The starting design was a 79-residue helical minibinder that sat with its second helix and the following loop against the target, an HTH rpiR-type domain-containing protein.

Target sequence: MSKYNKLWQYIKDNKAGDFELSFDELGQQAGVALDHSFLRYKKELPAYGFEVQKISLKNKVVKFHQL

Starting design: MSLEERIRRAVRKAIGAPSLKAFISEGLWAAFLVANEEDYGIPLSEDEVYEKVKGLSREEAAEKIVELIMKRIKRAENQ

This is the structural model for those sequences.
Amino acid sequence: MSKYNKLWQYIKDNKAGDFELSFDELGQQAGVALDHSFLRYKKELPAYGFEVQKISLKNKVVKFHQL
Amino acid sequence: MSLEERIRRAVRKAIGAPSLKAFISEGLWAAFLVANEEDYGIPLSEDEVYEKVKGLSREEAAEKIVELIMKRIKRAENQ
């Protein structure tokens, strides 16, 4: 089971279109603090109907896009 | 510029972070964004990195972190 499975399910169940989530919100929904491992696991997100569009380390946010 | 030099540059941008844990987190994020562009990254454990660099100066810690990342990348290439 993926480290970020809860986060992906949350996105599938609650989001549509384009949106941002902060690193803090992402960690809360994942049940684990967000770290650089996100870069490996984000490849799972397309199976849930979304993709990562941009990661901003400056603003501590991730932009998402619905496929 | 070589991948190692790009990674060193990325890690060093975090060297002024307010704590060692923040430096490691920010440095690994920045380095693995570079590595992900090259599709090289298996993540490092931040706790393991912390144990290996605690007690070092920030400059020494930066070079150790680069070393650990490059070892990880070399391992991935050999698989």
């Amino acid at each position: 089971m993926s480290k970020y499975n809860k986060l992906w399910q949350y996105i599938k169940d609650n989001k549509a279109g384009d949106f941002e989530l902060s690193f803090d919100e992402l960690g809360q929904q994942a049940g684990v603090a967000l770290d650089h491992s996100f870069l490996r696991y984000k490849k799972e997100l397309p199976a849930y109907g979304f993709e990562v569009q941009k990661i901003s380390l400056k603003n501590k946010v991730v932009k998402f896009h619905q496929l | 510029m070589s991948l190692e030099e790009r990674i060193r540059r990325a890690v060093r941008k975090a060297i002024g972070a307010p704590s060692l844990k923040a430096f490691i987190s920010e440095g690994l994020w920045a380095a693995f964004l570079v590595a992900n562009e090259e599709d090289y990254g298996i993540p490092l454990s931040e706790d393991e990195v912390y144990e290996k660099v605690k007690g070092l100066s920030r400059e020494e810690a930066a070079e150790k972190i680069v070393e650990l990342i490059m070892k990880r990348i070399k391992r991935a290439e050999n698989q």

All structures and outcomes here are computed predictions, with no measured affinities behind them.

From helix 2, the binder's Trp29 lay among the target's Phe23, Leu34, Asp35, His36, Phe38, Leu39, Ile55 and Leu57, a largely hydrophobic patch that binder Leu33 also partly covered. The binder's Leu28 and Phe32 rested against target His36. In the binder's loop, Asp39 formed a salt bridge with target Lys43, Pro43 leaned on target Ser37 and Arg40, and Gly41 and Leu44 made backbone hydrogen bonds to target Arg40 and His36, respectively. On helix 3, binder Glu46 lay near the like charge of target Asp35.

The first mutant, P43L, ranked worse than the starting design. Proline had held against the target's Ser37 and Arg40, and with leucine the binder could not be placed reliably. The ring may have helped shape the loop in this sequence, and it stayed.

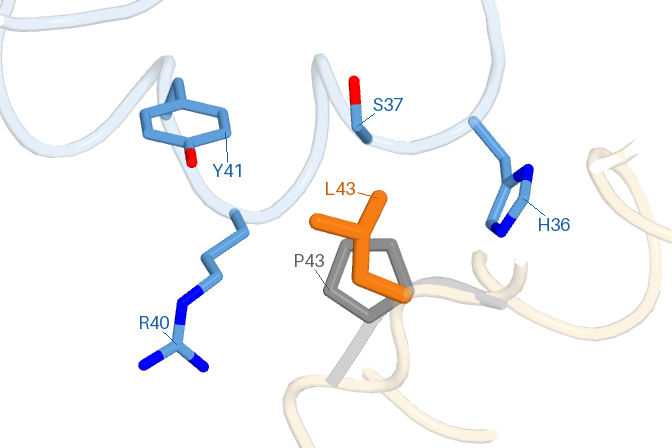
P43L overlaid on the earlier pose, with the old side chain in gray, the new one in orange, and target His36, Ser37, Arg40 and Tyr41 in blue. Each close-up shows one of several predicted models, with close polar atoms joined by dashes; the discussion ignores those that don't recur across predictions.

Predicted affinity decreased with W29F. Phenylalanine is aromatic but smaller than the tryptophan that had spread across the target's hydrophobic patch. It probably filled the space less well, though no dependable pose emerged to show this.

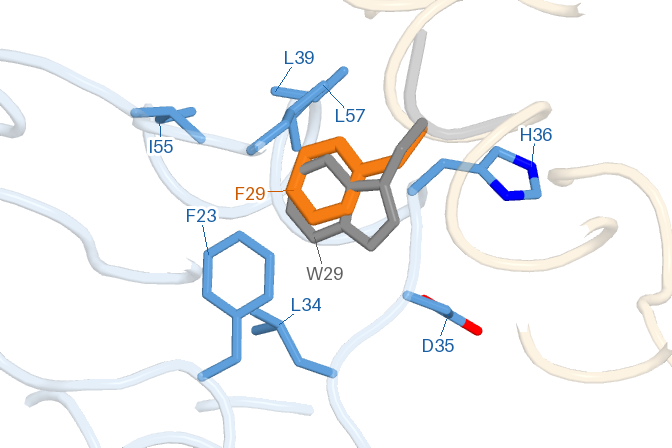
W29F among target residues including Phe23, Leu34, Leu39 and Ile55.

Pairing W29F with A30R also ranked worse. Binder Ala30 had only grazed target Leu57, and the double mutant's placement was uncertain. Since W29F had been unfavorable alone, the result said little about the arginine.

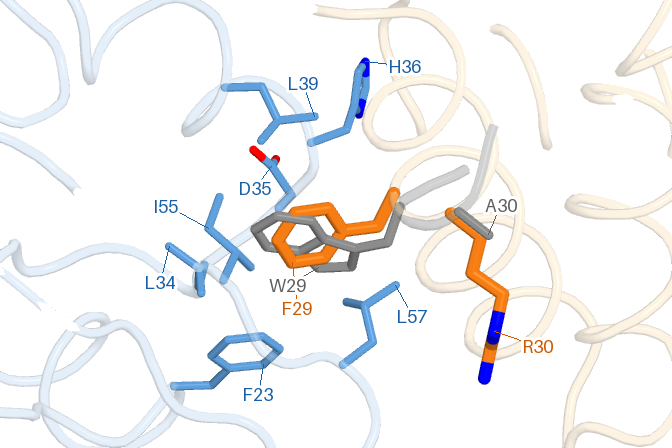
W29F and A30R with nearby target residues, including Phe23, Leu39 and Leu57.

N36V, on helix 2, had a strongly negative predicted effect. The binder's Asn36 had made only glancing contact with target Leu39 and Lys42, and the mutant had no well-defined binding position. Valine's β-branched side chain suits helices poorly and offers no polar group to a nearby lysine, either of which could have contributed.

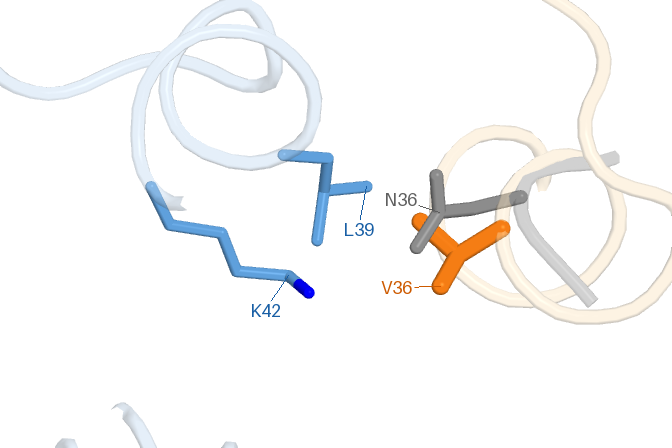
N36V overlaid on the earlier pose, beside target Leu39 and Lys42.

S25F left the ranking about the same. Ser25, on binder helix 2, had no consistent contact with the target, while phenylalanine just reached the target's Phe23, Leu34 and Lys60. Brushing the edge of the patch apparently added little, and the mutation was not kept.

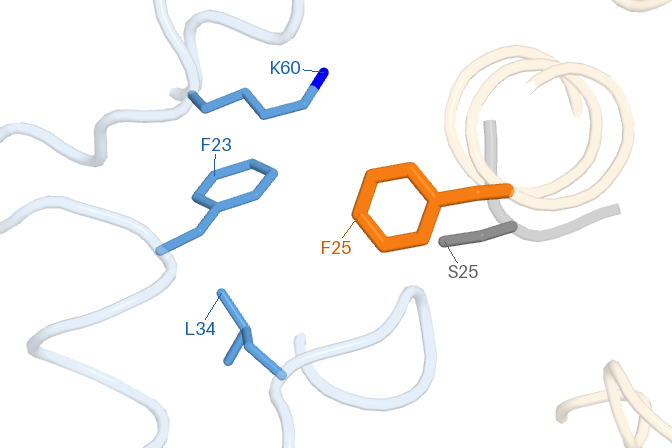
S25F near target Phe23, Leu34 and Lys60.

With W29L, the binder ranked worse. Leucine preserved the hydrophobic character of Trp29 but gave up the broad ring that had reached from target Phe23 to Leu57, and no reliable pose remained. Hydrophobicity alone seemed insufficient here.

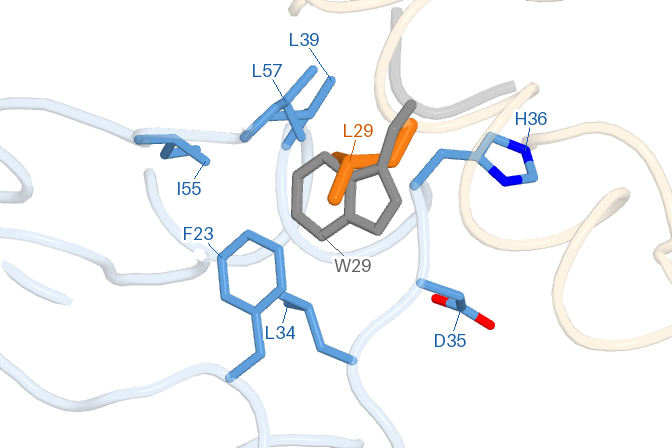
W29L among target residues including Phe23, His36, Leu39 and Leu57.

N36E increased predicted affinity, and this mutant became the working design. Where asparagine had lightly touched target Leu39 and Lys42, glutamate touched only Leu39, and binder Asp39 lost its salt bridge to target Lys43. These contacts did not explain the gain. Glutamate does favor helices more than asparagine or valine, and its charge may have suited the target's neighboring lysines.

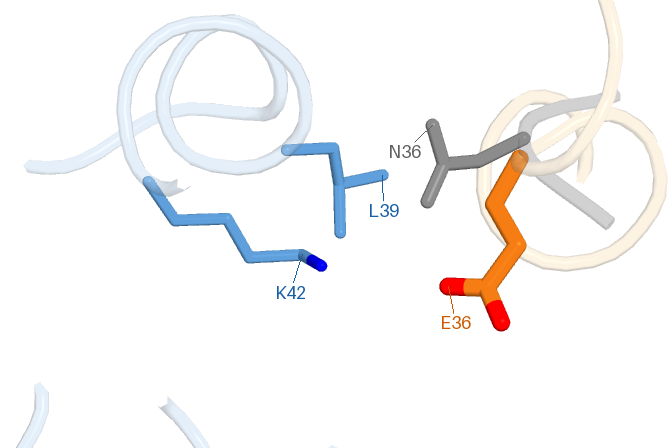
N36E beside target Leu39 and Lys42.

Added to that design, A30R ranked better and was carried forward. Arginine skimmed target Leu57 much as alanine had, so the contacts offered no clear cause. The result did suggest that W29F had been the liability in the earlier pair, although that pair had lacked Glu36.

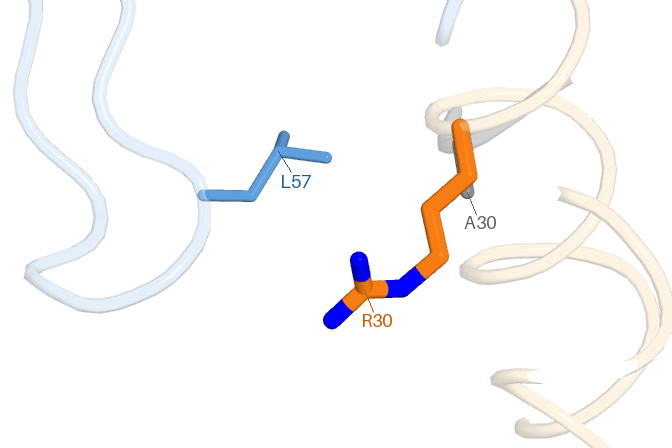
A30R next to target Leu57.

L28H ranked far worse than the working design. Binder Leu28 had supplied a nonpolar surface for the ring of target His36, and with histidine the binder's position became uncertain. A flatter, more polar side chain was plausibly harder to bury there.

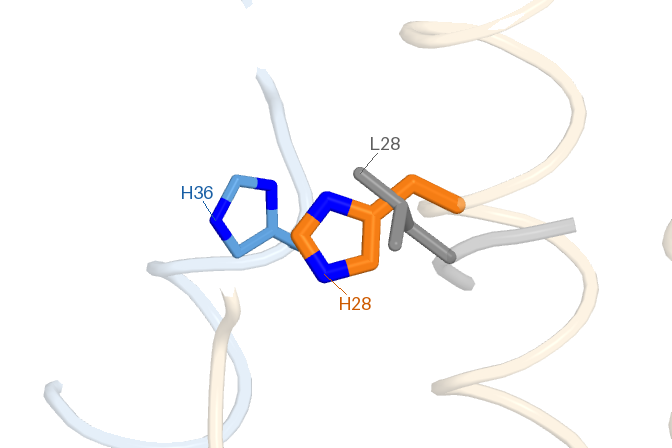
L28H next to target His36.

Predicted affinity decreased sharply with G41E. Glycine's backbone hydrogen bond to target Arg40 gave way to packing and a salt bridge with target Lys43, and binder Arg30 settled against target Leu57. However, binder Pro43 lost its hold on target Ser37 and Arg40, and binder Leu44 lost its hydrogen bond to target His36. The new charge pair appeared to come at the expense of the loop's seating.

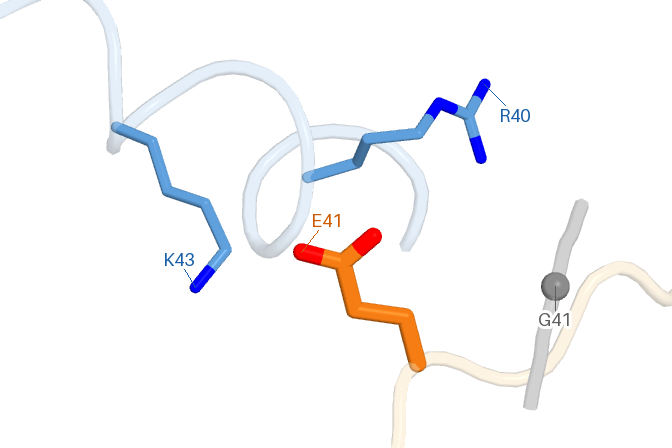
G41E with target Arg40 and Lys43, the old binder overlaid on the new pose.

Together, F32A and P43L had a positive predicted effect, and both entered the working design. Ala32 still lay against target His36, as phenylalanine had. Leu43 retained proline's contacts with target Ser37 and Arg40 and also reached His36. Trimming the helix residue may have made room for leucine, which would fit the poorer showing of P43L beside Phe32. Neither mutation was tested alone in this background, so the credit belonged to the pair.

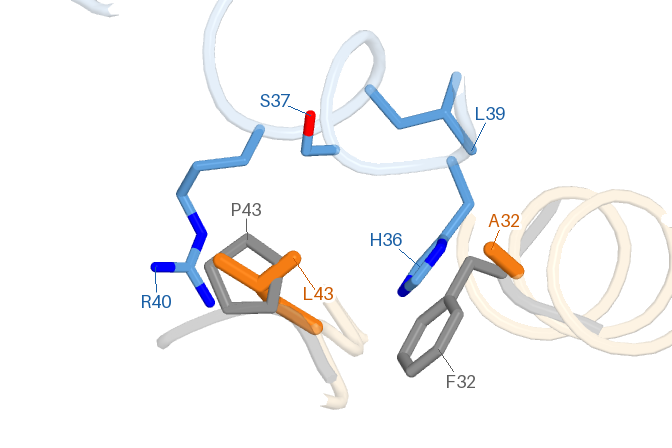
F32A and P43L with target His36, Ser37, Leu39 and Arg40.

W29F, tried on the updated working design, ranked far worse. This time the mutant could be placed: phenylalanine kept most of tryptophan's partners but no longer met target Phe38. That supported the idea that the patch needed the full reach of the indole ring.

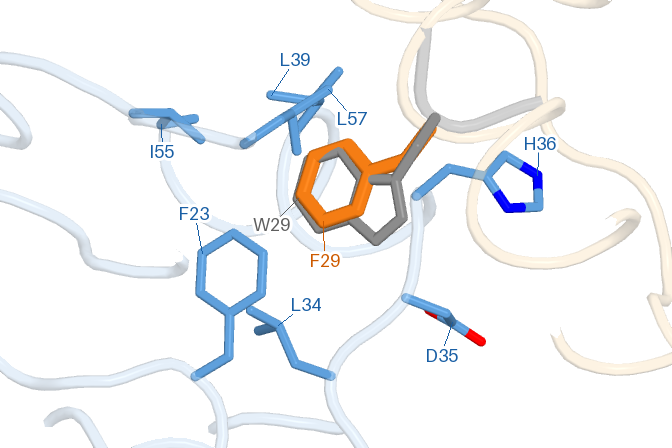
W29F with surrounding target residues, including Leu34, His36, Leu39 and Ile55.

W29K brought a large decrease in predicted affinity. Lysine put a flexible, charged chain where tryptophan had nestled among mostly nonpolar target residues, and no trustworthy pose resulted. Lost ring surface and the cost of burying a charge were both likely factors.

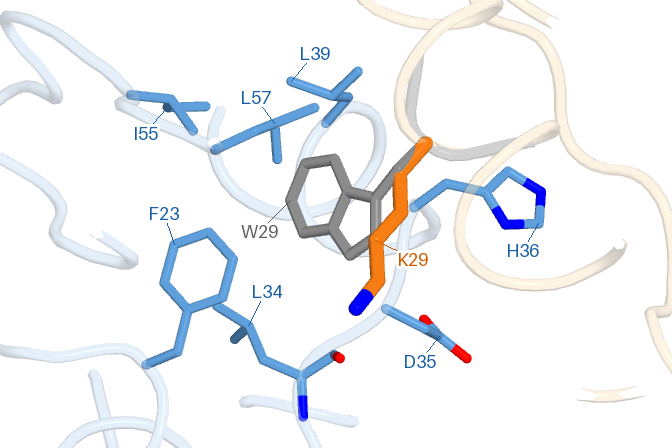
W29K overlaid on the earlier pose, among target residues including Phe23, Leu39 and Leu57.

The predicted effect of E46P was negative. Proline removed the close approach between binder Glu46 and the similarly charged target Asp35, but made no lasting contact of its own. Any electrostatic relief may have been outweighed by proline's constraint on the backbone of helix 3, and Glu46 stayed.

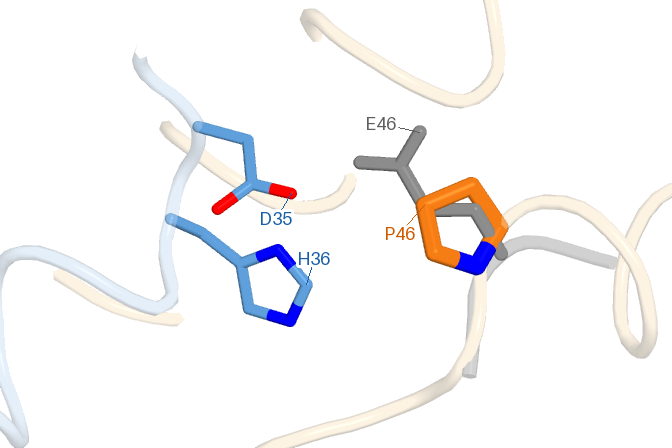
E46P near target Asp35 and His36.

G41D ranked better and joined the working design. By this stage, binder Gly41 had only slight contact with target Arg40. Aspartate packed against that arginine, made a backbone hydrogen bond to it, and formed salt bridges with both it and target Lys43. Being one methylene shorter than glutamate may have let it engage these charges without displacing the loop. G41E had been tested before Ala32 and Leu43 were present, however, so length was not the only difference.

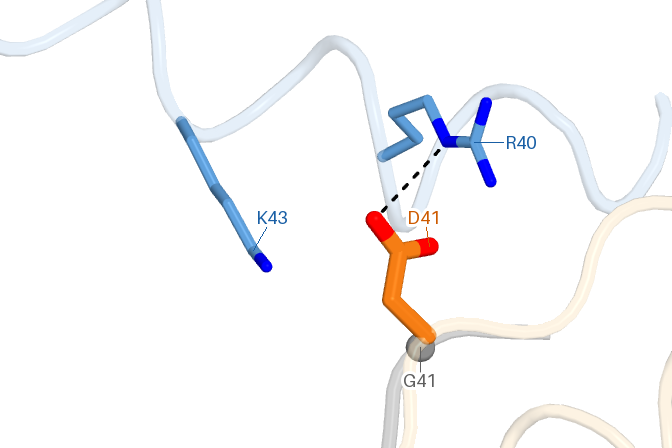
G41D beside target Arg40 and Lys43.

Predicted affinity was essentially unchanged by I65M, which was not retained. Neither isoleucine nor methionine at this position on binder helix 4 engaged the target consistently, in keeping with a conservative swap away from the interface.

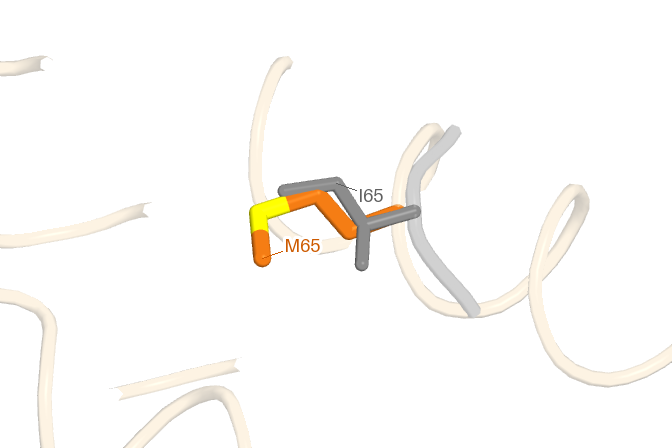
I65M, with no target residue close enough to be drawn.

L28F ranked far worse. Phenylalanine rested on target His36 just as leucine had, and binder Glu46 gained contact with the same histidine, so the contacts did not account for the drop. Taken with L28H, the result suggested that a rigid ring fitted this position less well than leucine's aliphatic chain.

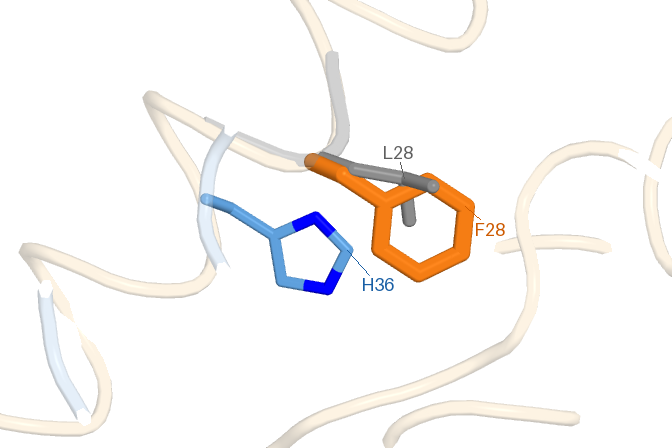
L28F beside target His36.

The best design overall carried A30R, F32A, N36E, G41D and P43L. It ranked far better than the starting design, and its interface was predicted with confidence. In that model, binder Arg30 packed against target Leu57 and binder Glu36 formed a salt bridge with target Lys42, interactions that had not been established when those mutations were adopted.

Final design: MSLEERIRRAVRKAIGAPSLKAFISEGLWRAALVAEEEDYDILLSEDEVYEKVKGLSREEAAEKIVELIMKRIKRAENQ

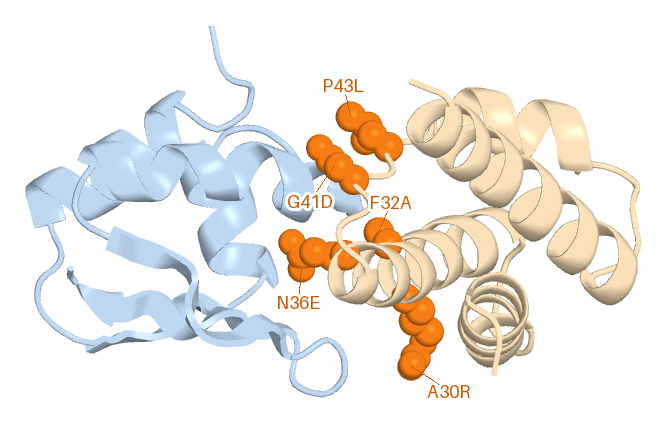
The final complex, with the target in pale blue, the binder in pale orange and the side chains that differ from the start as orange spheres.

Against this target, the predictions favored a tryptophan at binder position 29 to fill the patch around target Phe23, Phe38, Leu39, Ile55 and Leu57, with binder Leu33 and Arg30 alongside. Around target His36, they favored leucine at binder position 28 and the combination of a small Ala32 with Leu43, while the backbone hydrogen bond from Leu44 stayed in place. The target's basic stretch of Arg40, Lys42 and Lys43 was best met by acidic binder residues, glutamate at 36 and aspartate at 41. On the binder, the predictions argued against smaller or charged replacements for Trp29, rings at 28, valine at 36, proline at 46, and a salt bridge gained at the cost of the loop's other contacts, as with glutamate at 41.